User: A phenylalanine on one of the target's strands marks the site I'm asking about. The target is a bacterial IS200/IS605 family transposase, and the design is a 69-residue minibinder.

Target sequence: MRAPYTQLYLHLVWATRDRLPLLVPQAQSTAYDSLRAECEQMGAEALAIGGMPDHVHLLVRFPTTVCVAGLVKQVKGASSRLLSLRLAEDGYPFRWQGGYGAFTVSRSHVSPVRAYIANQERHHAGGSLLSMLEPPVAGE

Starting binder: MTREELIEALTKRLEELMEKFVKLGGMRNSPERNAEFNKHAEVFKAIVLILYGGPVEVVLVNDGDDKDQ

Predicted structure:
Amino acid sequence: MRAPYTQLYLHLVWATRDRLPLLVPQAQSTAYDSLRAECEQMGAEALAIGGMPDHVHLLVRFPTTVCVAGLVKQVKGASSRLLSLRLAEDGYPFRWQGGYGAFTVSRSHVSPVRAYIANQERHHAGGSLLSMLEPPVAGE
Amino acid sequence: MTREELIEALTKRLEELMEKFVKLGGMRNSPERNAEFNKHAEVFKAIVLILYGGPVEVVLVNDGDDKDQ
């Protein structure tokens, strides 16, 4: 087995503030594009991005020279600012929760994690408008 | 239970634990939150070892002050 010499993988998960389901399809697309672009600017690669209206999964590949805490702060900060601007007509500034979960991913686990994240995205993409019409179950 | 049924059940359990980690990550840093995280993290790590054969580390990270409540 060839070990990754200079590349590391993390699966990151975080939610919107108060678990508000604000990542409807347009906002979700804006968030995902921002997360991917910010990763690239910091020398990392977003291998998969997905989630539900109230949270995000990010699988990132990065060199050992990247500070993970700095990466997460940048991607969350930039996307939060952009989403706040895009949701301003609703009168509610967008915010992320104040923390995140991080999971180490071995190279052999990259494919299963990518598939897991893709299933999250498929659920959101396939039912985006209809899920907005469904009553919230976990929030009740 | 078949091997496929066990894999599916364990995978569903991982998804449930991940949901709990998302919730705990949004809570104020406290000994009670950390104790609940550690309990669930041990179960999560055990299931990953069973399903994927390798270790995983799971952490919660606060962005700073946890006064967002």
């Amino acid at each position: 087995m060839r070990a990754p010499y200079t590349q590391l993988y993390l699966h990151l998960v975080w939610a919107t503030r108060d678990r508000l389901p604000l990542l409807v399809p347009q906002a979700q697309s804006t968030a995902y594009d921002s997360l991917r672009a910010e990763c690239e600017q910091m020398g990392a690669e977003a291998l998969a991005i997905g989630g539900m209206p109230d949270h995000v999964h990010l699988l990132v590949r990065f060199p050992t020279t990247v500070c993970v805490a700095g990466l997460v702060k940048q991607v969350k900060g930039a996307s939060s600012r952009l989403l706040s601007l895009r949701l301003a007509e609703d009168g509610y500034p967008f915010r992320w929760q104040g923390g995140y979960g991080a999971f180490t991913v071995s190279r052999s686990h990259v494919s299963p994690v990518r598939a897991y994240i893709a299933n999250q995205e498929r659920h959101h993409a396939g039912g985006s408008l209809l899920s907005m019409l469904e009553p919230p179950v976990a929030g009740e | 239970m078949t091997r496929e049924e066990l894999i599916e059940a364990l995978t569903k359990r991982l998804e449930e634990l991940m949901e709990k980690f998302v919730k705990l990550g949004g809570m104020r840093n406290s000994p009670e939150r950390n104790a609940e995280f550690n309990k669930h993290a041990e179960v999560f790590k055990a299931i990953v070892l069973i399903l994927y054969g390798g270790p995983v580390e799971v952490v919660l990270v606060n962005d700073g002050d946890d006064k967002d409540q």

What kind of evidence is there?

Model: Every structure and outcome here is a computed prediction, with no experimental check. Each variant is compared with the baseline, the best design up to that point.

User: What happens with threonine in place of Val48, in the binder's second helix?

Model: Predicted binding is reduced. Threonine keeps valine's branched shape but adds a hydroxyl. Neither design is reliably placed on the target, so no contact explains the loss.

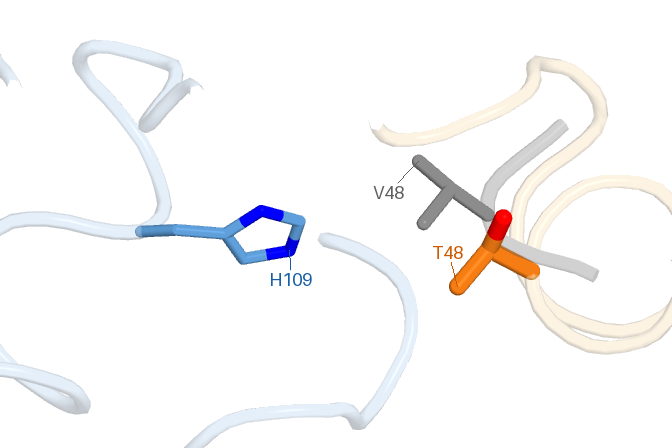
Threonine in place of Val48 near target His109, with the old side chain gray, the new one orange and target residues blue. Here and below, any dashes link polar atoms that lie close in one sampled model; the text follows the consensus of the predictions, so the two can differ.

User: And isoleucine in place of Glu15, in the first helix?

Model: The modelled interaction gets weaker. A charged side chain becomes hydrophobic, but the docking is uncertain both before and after.

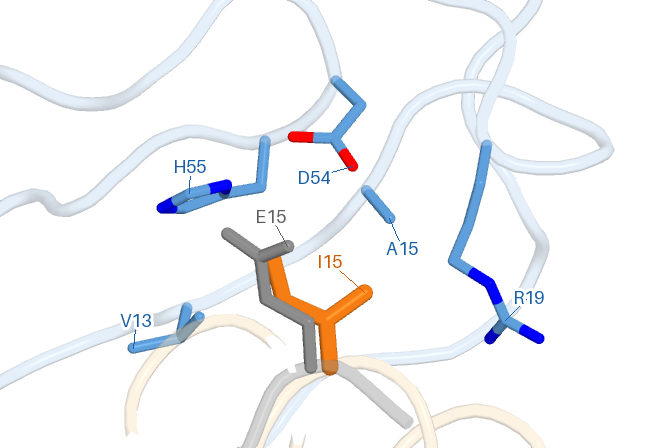
Isoleucine in place of Glu15, with the old binder overlaid on the new pose, beside target Val13, Ala15, Arg19, Asp54 and His55.

User: What about leucine in place of Asp63, in a loop?

Model: This is predicted to destabilize the complex. It removes a negative charge, though without a dependable pose the cause stays open.

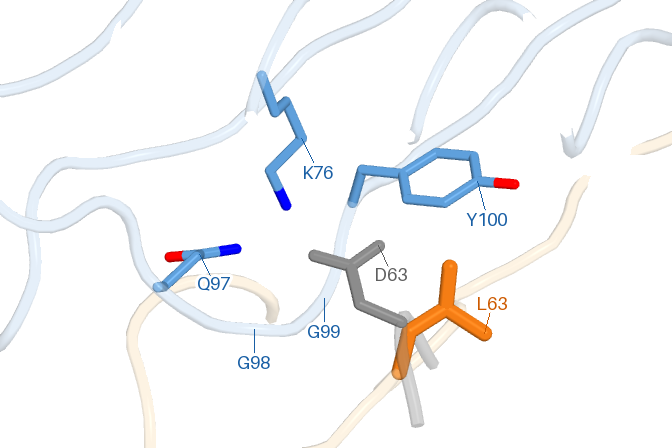
Leucine in place of Asp63, with target Lys76 and Gln97 through Tyr100.

User: Methionine in place of Phe44, in the second helix?

Model: The variant is expected to be a weaker binder. An aromatic ring gives way to a flexible chain, and the binder's placement remains unresolved.

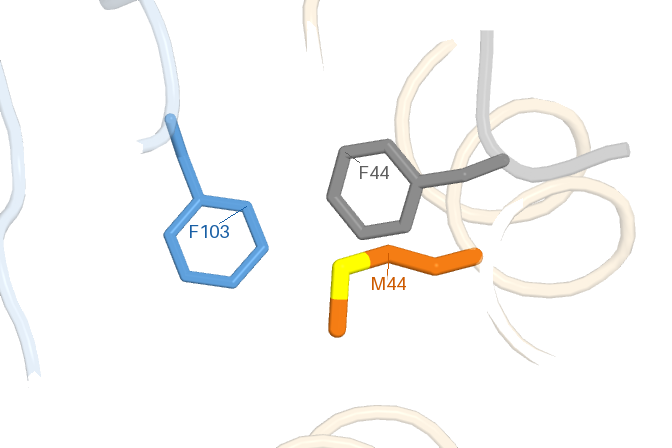
Methionine in place of Phe44, with target Phe103.

User: Asparagine in place of Arg33, in the same helix?

Model: Predicted binding drops. Asparagine is shorter, neutral and less suited to helices, but there are no trustworthy contacts to interpret.

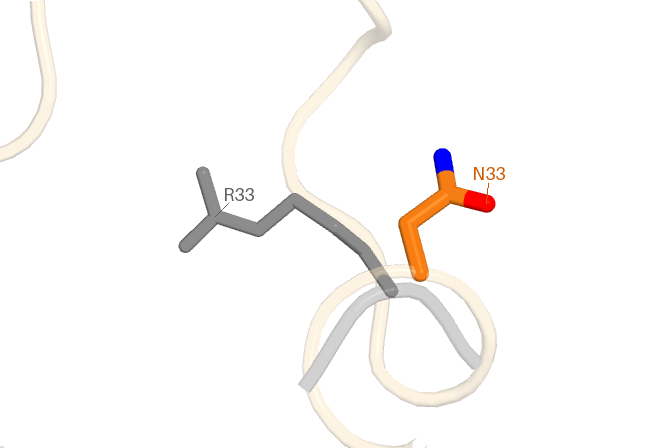
Asparagine in place of Arg33, with the old binder overlaid on the new pose.

User: Suppose we combine lysine in place of Glu19 in the first helix, aspartate in place of Glu57 in the strand, and leucine in place of Asp63.

Model: Together they weaken the modelled interaction. The docking is still uncertain, and although the leucine is unfavorable alone, its share here is unknown.

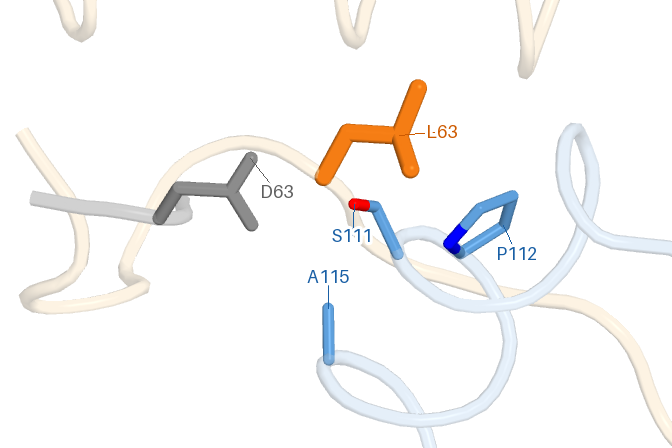
Leucine in place of Asp63, with the old binder overlaid, beside target Ser111, Pro112 and Ala115.

User: How does leucine in place of Glu15 fare?

Model: Predicted binding is reduced, so the starting design remains the baseline. Both hydrophobic replacements lose to glutamate, which may reflect a preference for polarity here, though no reliable pose shows why.

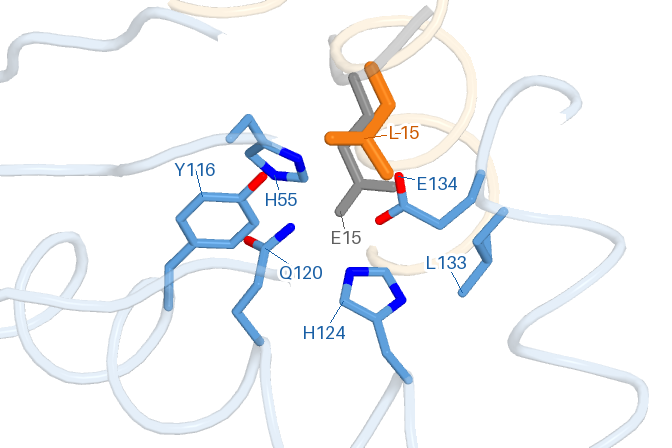
Leucine in place of Glu15, with the old binder overlaid, among target residues including His55, Tyr116 and Gln120.

User: And glutamate in place of Lys23, in the first helix?

Model: This is predicted to stabilize the complex, and it becomes the baseline. The binder now has an interpretable pose, with Glu23 just brushing Arg19 in a target loop. Swapping a positive charge for a negative one near arginine plausibly helps, but no salt bridge appears.

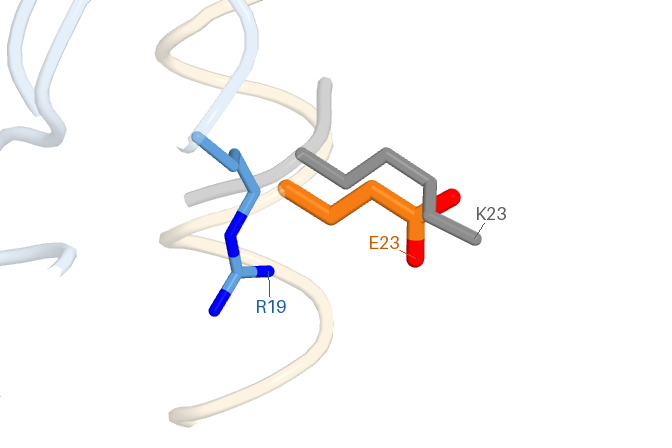
Glutamate in place of Lys23, with target Arg19.

User: What does isoleucine in place of Gly25 do, in that same helix?

Model: The modelled interaction gets much stronger, and the change is carried forward. Glycine only grazes target Gly99 and Tyr100, whereas isoleucine nestles against Val13, Trp14, Tyr100 and Gly101 on the target's strands. It probably covers a largely nonpolar patch that glycine leaves bare.

Elsewhere, binder Tyr52 gains a backbone hydrogen bond to target Ser108, and binder Val56 meets target Thr104. Two backbone hydrogen bonds disappear, from binder Gly26 to target Gln97 and from binder Asp63 to target Gly98.

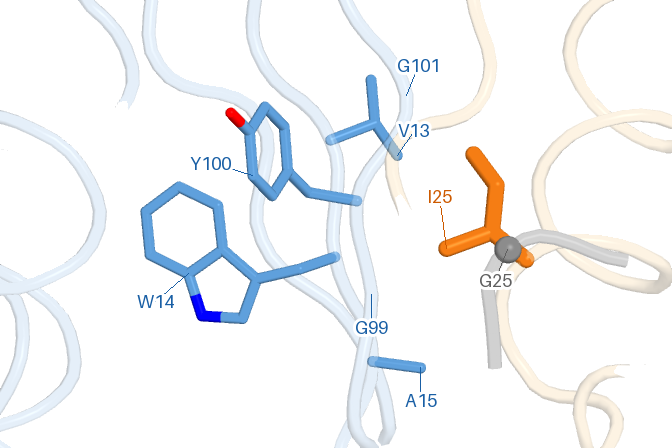
Isoleucine in place of Gly25, with target Val13 through Ala15 and Gly99 through Gly101.

User: Proline in place of Leu60, in the binder's strand?

Model: This variant is expected to be a far weaker binder. Leucine makes only glancing contact with target Tyr100 and Gly101; proline holds no lasting contact, and the binder docks differently. Proline lacks an amide hydrogen and restricts the backbone, so distortion of the strand seems a likelier cause than the loss of those light contacts.

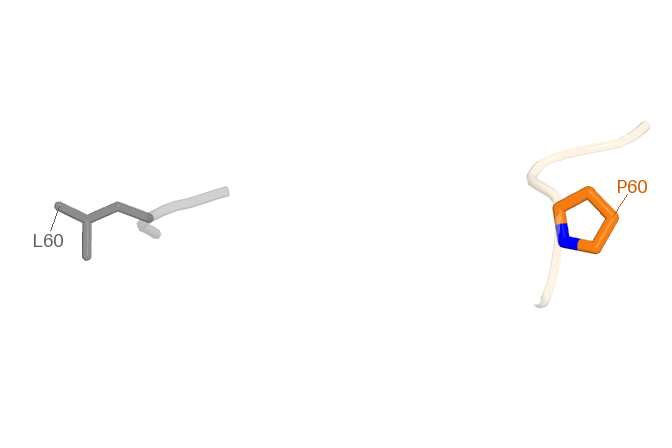
Proline in place of Leu60, with the old binder overlaid on the new pose.

User: What about lysine in place of Glu19 on its own?

Model: Predicted binding is essentially unchanged, and the baseline stays. Glutamate hydrogen-bonds to Tyr116 on a target helix, while lysine finds no regular partner. That bond apparently contributes little.

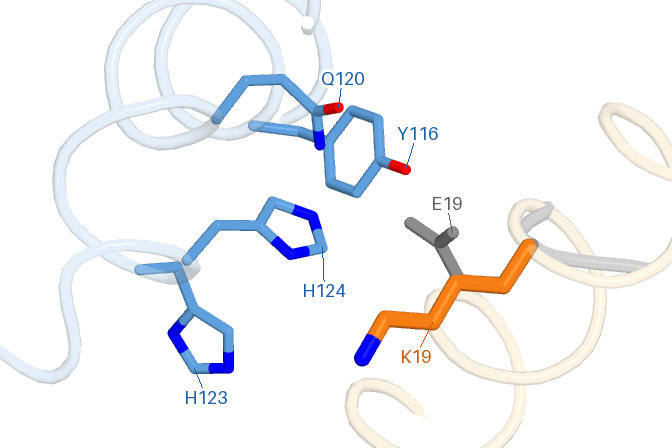
Lysine in place of Glu19, with target Tyr116, Gln120, His123 and His124.

User: Now take tryptophan in place of Glu19, tyrosine in place of Phe44 and, in the binder's tail, serine in place of Asp65.

Model: Predicted binding is improved, and all three enter the baseline. Position 19 trades its hydrogen bond to target Tyr116 for packing against target Met52 and His55. Tyr44 rests on target Phe103, as phenylalanine does. Ser65 skims target Lys76 and the loop from Arg95 to Gly99, where aspartate has no persistent contact. The broad tryptophan ring may bury more surface, but no single change can take the credit.

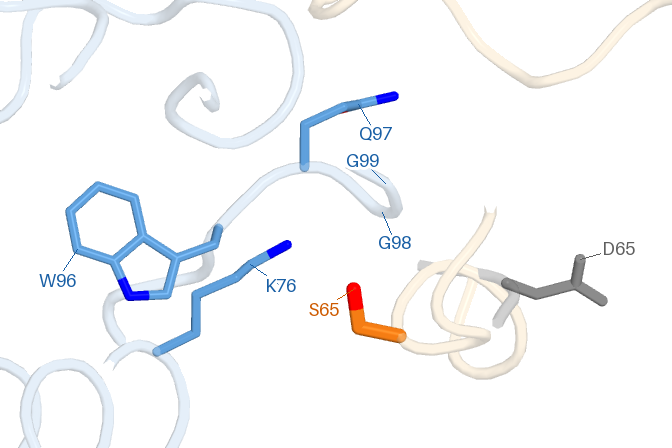
Serine in place of Asp65, with the old binder overlaid, beside target Lys76 and Trp96 through Gly99.

User: How about leucine in place of Val48?

Model: It is predicted to destabilize the complex, so valine stays. Both side chains lie against target His109, and the contacts don't explain the difference. Since threonine also loses, on the starting design, the position may prefer something both small and nonpolar.

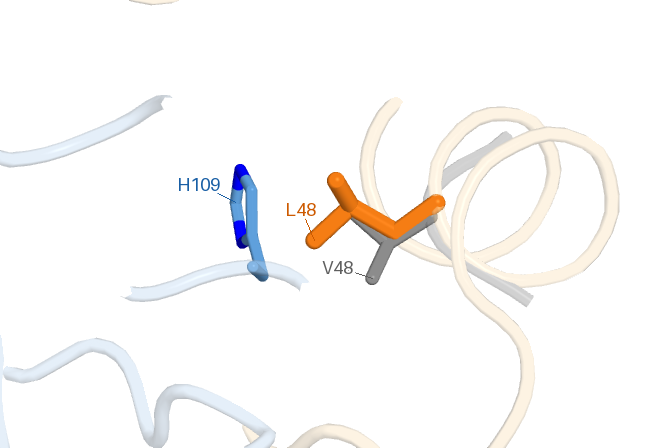
Leucine in place of Val48, with target His109.

User: Phenylalanine in place of Met18, in the first helix?

Model: The modelled interaction is about as strong as before, and methionine is retained. Either residue fits among target His11, His57, Phe103 and Tyr116, suggesting that this ring-lined pocket accepts both flexible and aromatic hydrophobic groups.

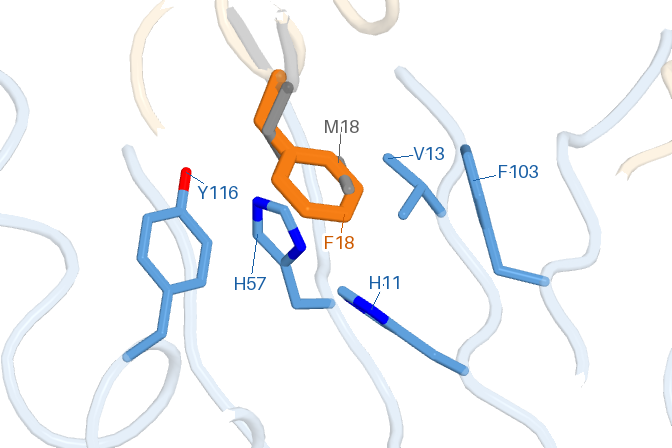
Phenylalanine in place of Met18, with the old binder overlaid, among target His11, Val13, His57, Phe103 and Tyr116.

User: What of glutamate in place of Trp19, glutamate in place of Gly54 in the loop before the strand, and valine in place of Glu57?

Model: Predicted binding stays about level, so none is carried forward. Position 19 gives up target Met52 and His55 and regains the hydrogen bond to Tyr116. Glu54 reaches target Ser106, where glycine has no stable partner. Val57 keeps the backbone hydrogen bonds to target Thr104 and adds packing there, while binder Tyr52 loses its bond to target Ser108. Gains and losses may cancel, or each may be small.

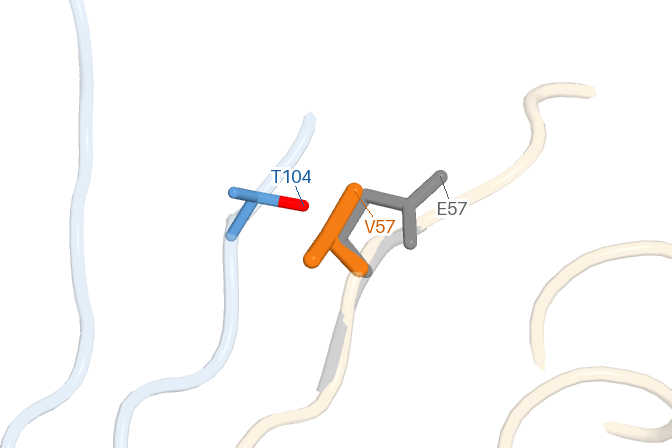
Valine in place of Glu57, with target Thr104.

User: And asparagine in place of Asp68, in the tail?

Model: No real shift in binding is predicted, and the baseline keeps aspartate. Both residues make only marginal contact with target Arg95, so the charge seems to matter little here.

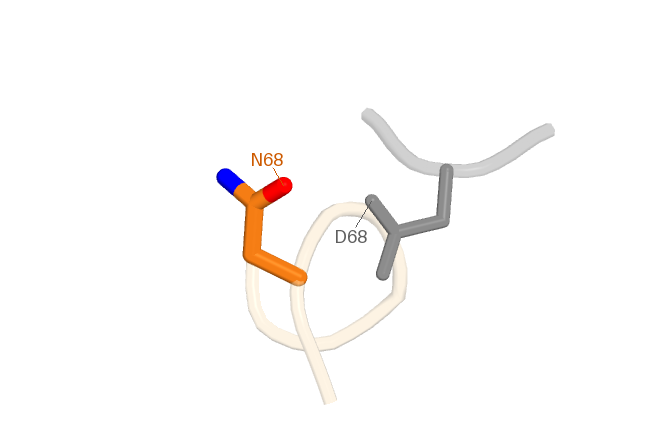
Asparagine in place of Asp68, with the old binder overlaid on the new pose.

User: Which design ranks highest overall?

Model: The one carrying Trp19, Glu23, Ile25, Tyr44 and Ser65. It is expected to be a much stronger binder than the start, and its interface is modelled with confidence.

Its sequence: MTREELIEALTKRLEELMWKFVELIGMRNSPERNAEFNKHAEVYKAIVLILYGGPVEVVLVNDGSDKDQ

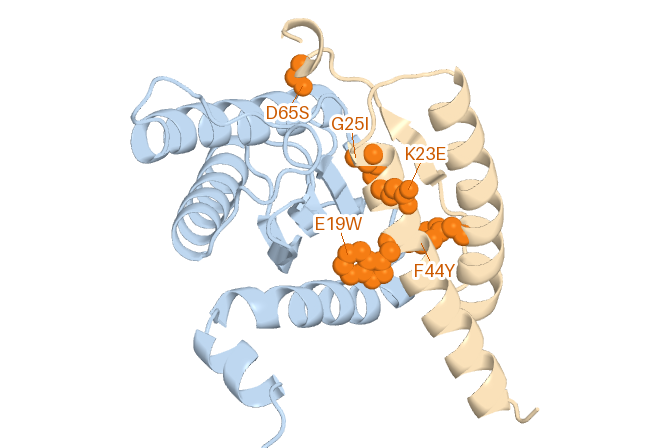
The whole final complex, with the target pale blue, the binder pale orange and side chains that differ from the start as orange spheres.

User: So what does this target want from a binder?

Model: The predictions favor hydrophobic side chains along the binder's first helix. The clearest case is Ile25, on the patch around target Val13, Trp14 and Tyr100. Methionine or phenylalanine serves at position 18, and Trp19 covers target Met52 and His55, though its separate benefit is unproven. Glutamate is preferred to lysine at position 23, near target Arg19. Binder Met18, Phe21, Tyr44 and Val58 surround target Phe103, while binder Val48 and Tyr52 meet target His109.

The favored pose also pairs strands: the backbones of binder Glu57, Val59 and Val61 hydrogen-bond to target Thr104, Ala102 and Tyr100, respectively. Just beyond, binder Asp63 forms a salt bridge with target Lys76.

Above all, the predictions argue against proline at binder position 60. They also disfavor leucine at 48 and, with less structural support, threonine at 48, leucine or isoleucine at 15, asparagine at 33, methionine at 44 and leucine at 63.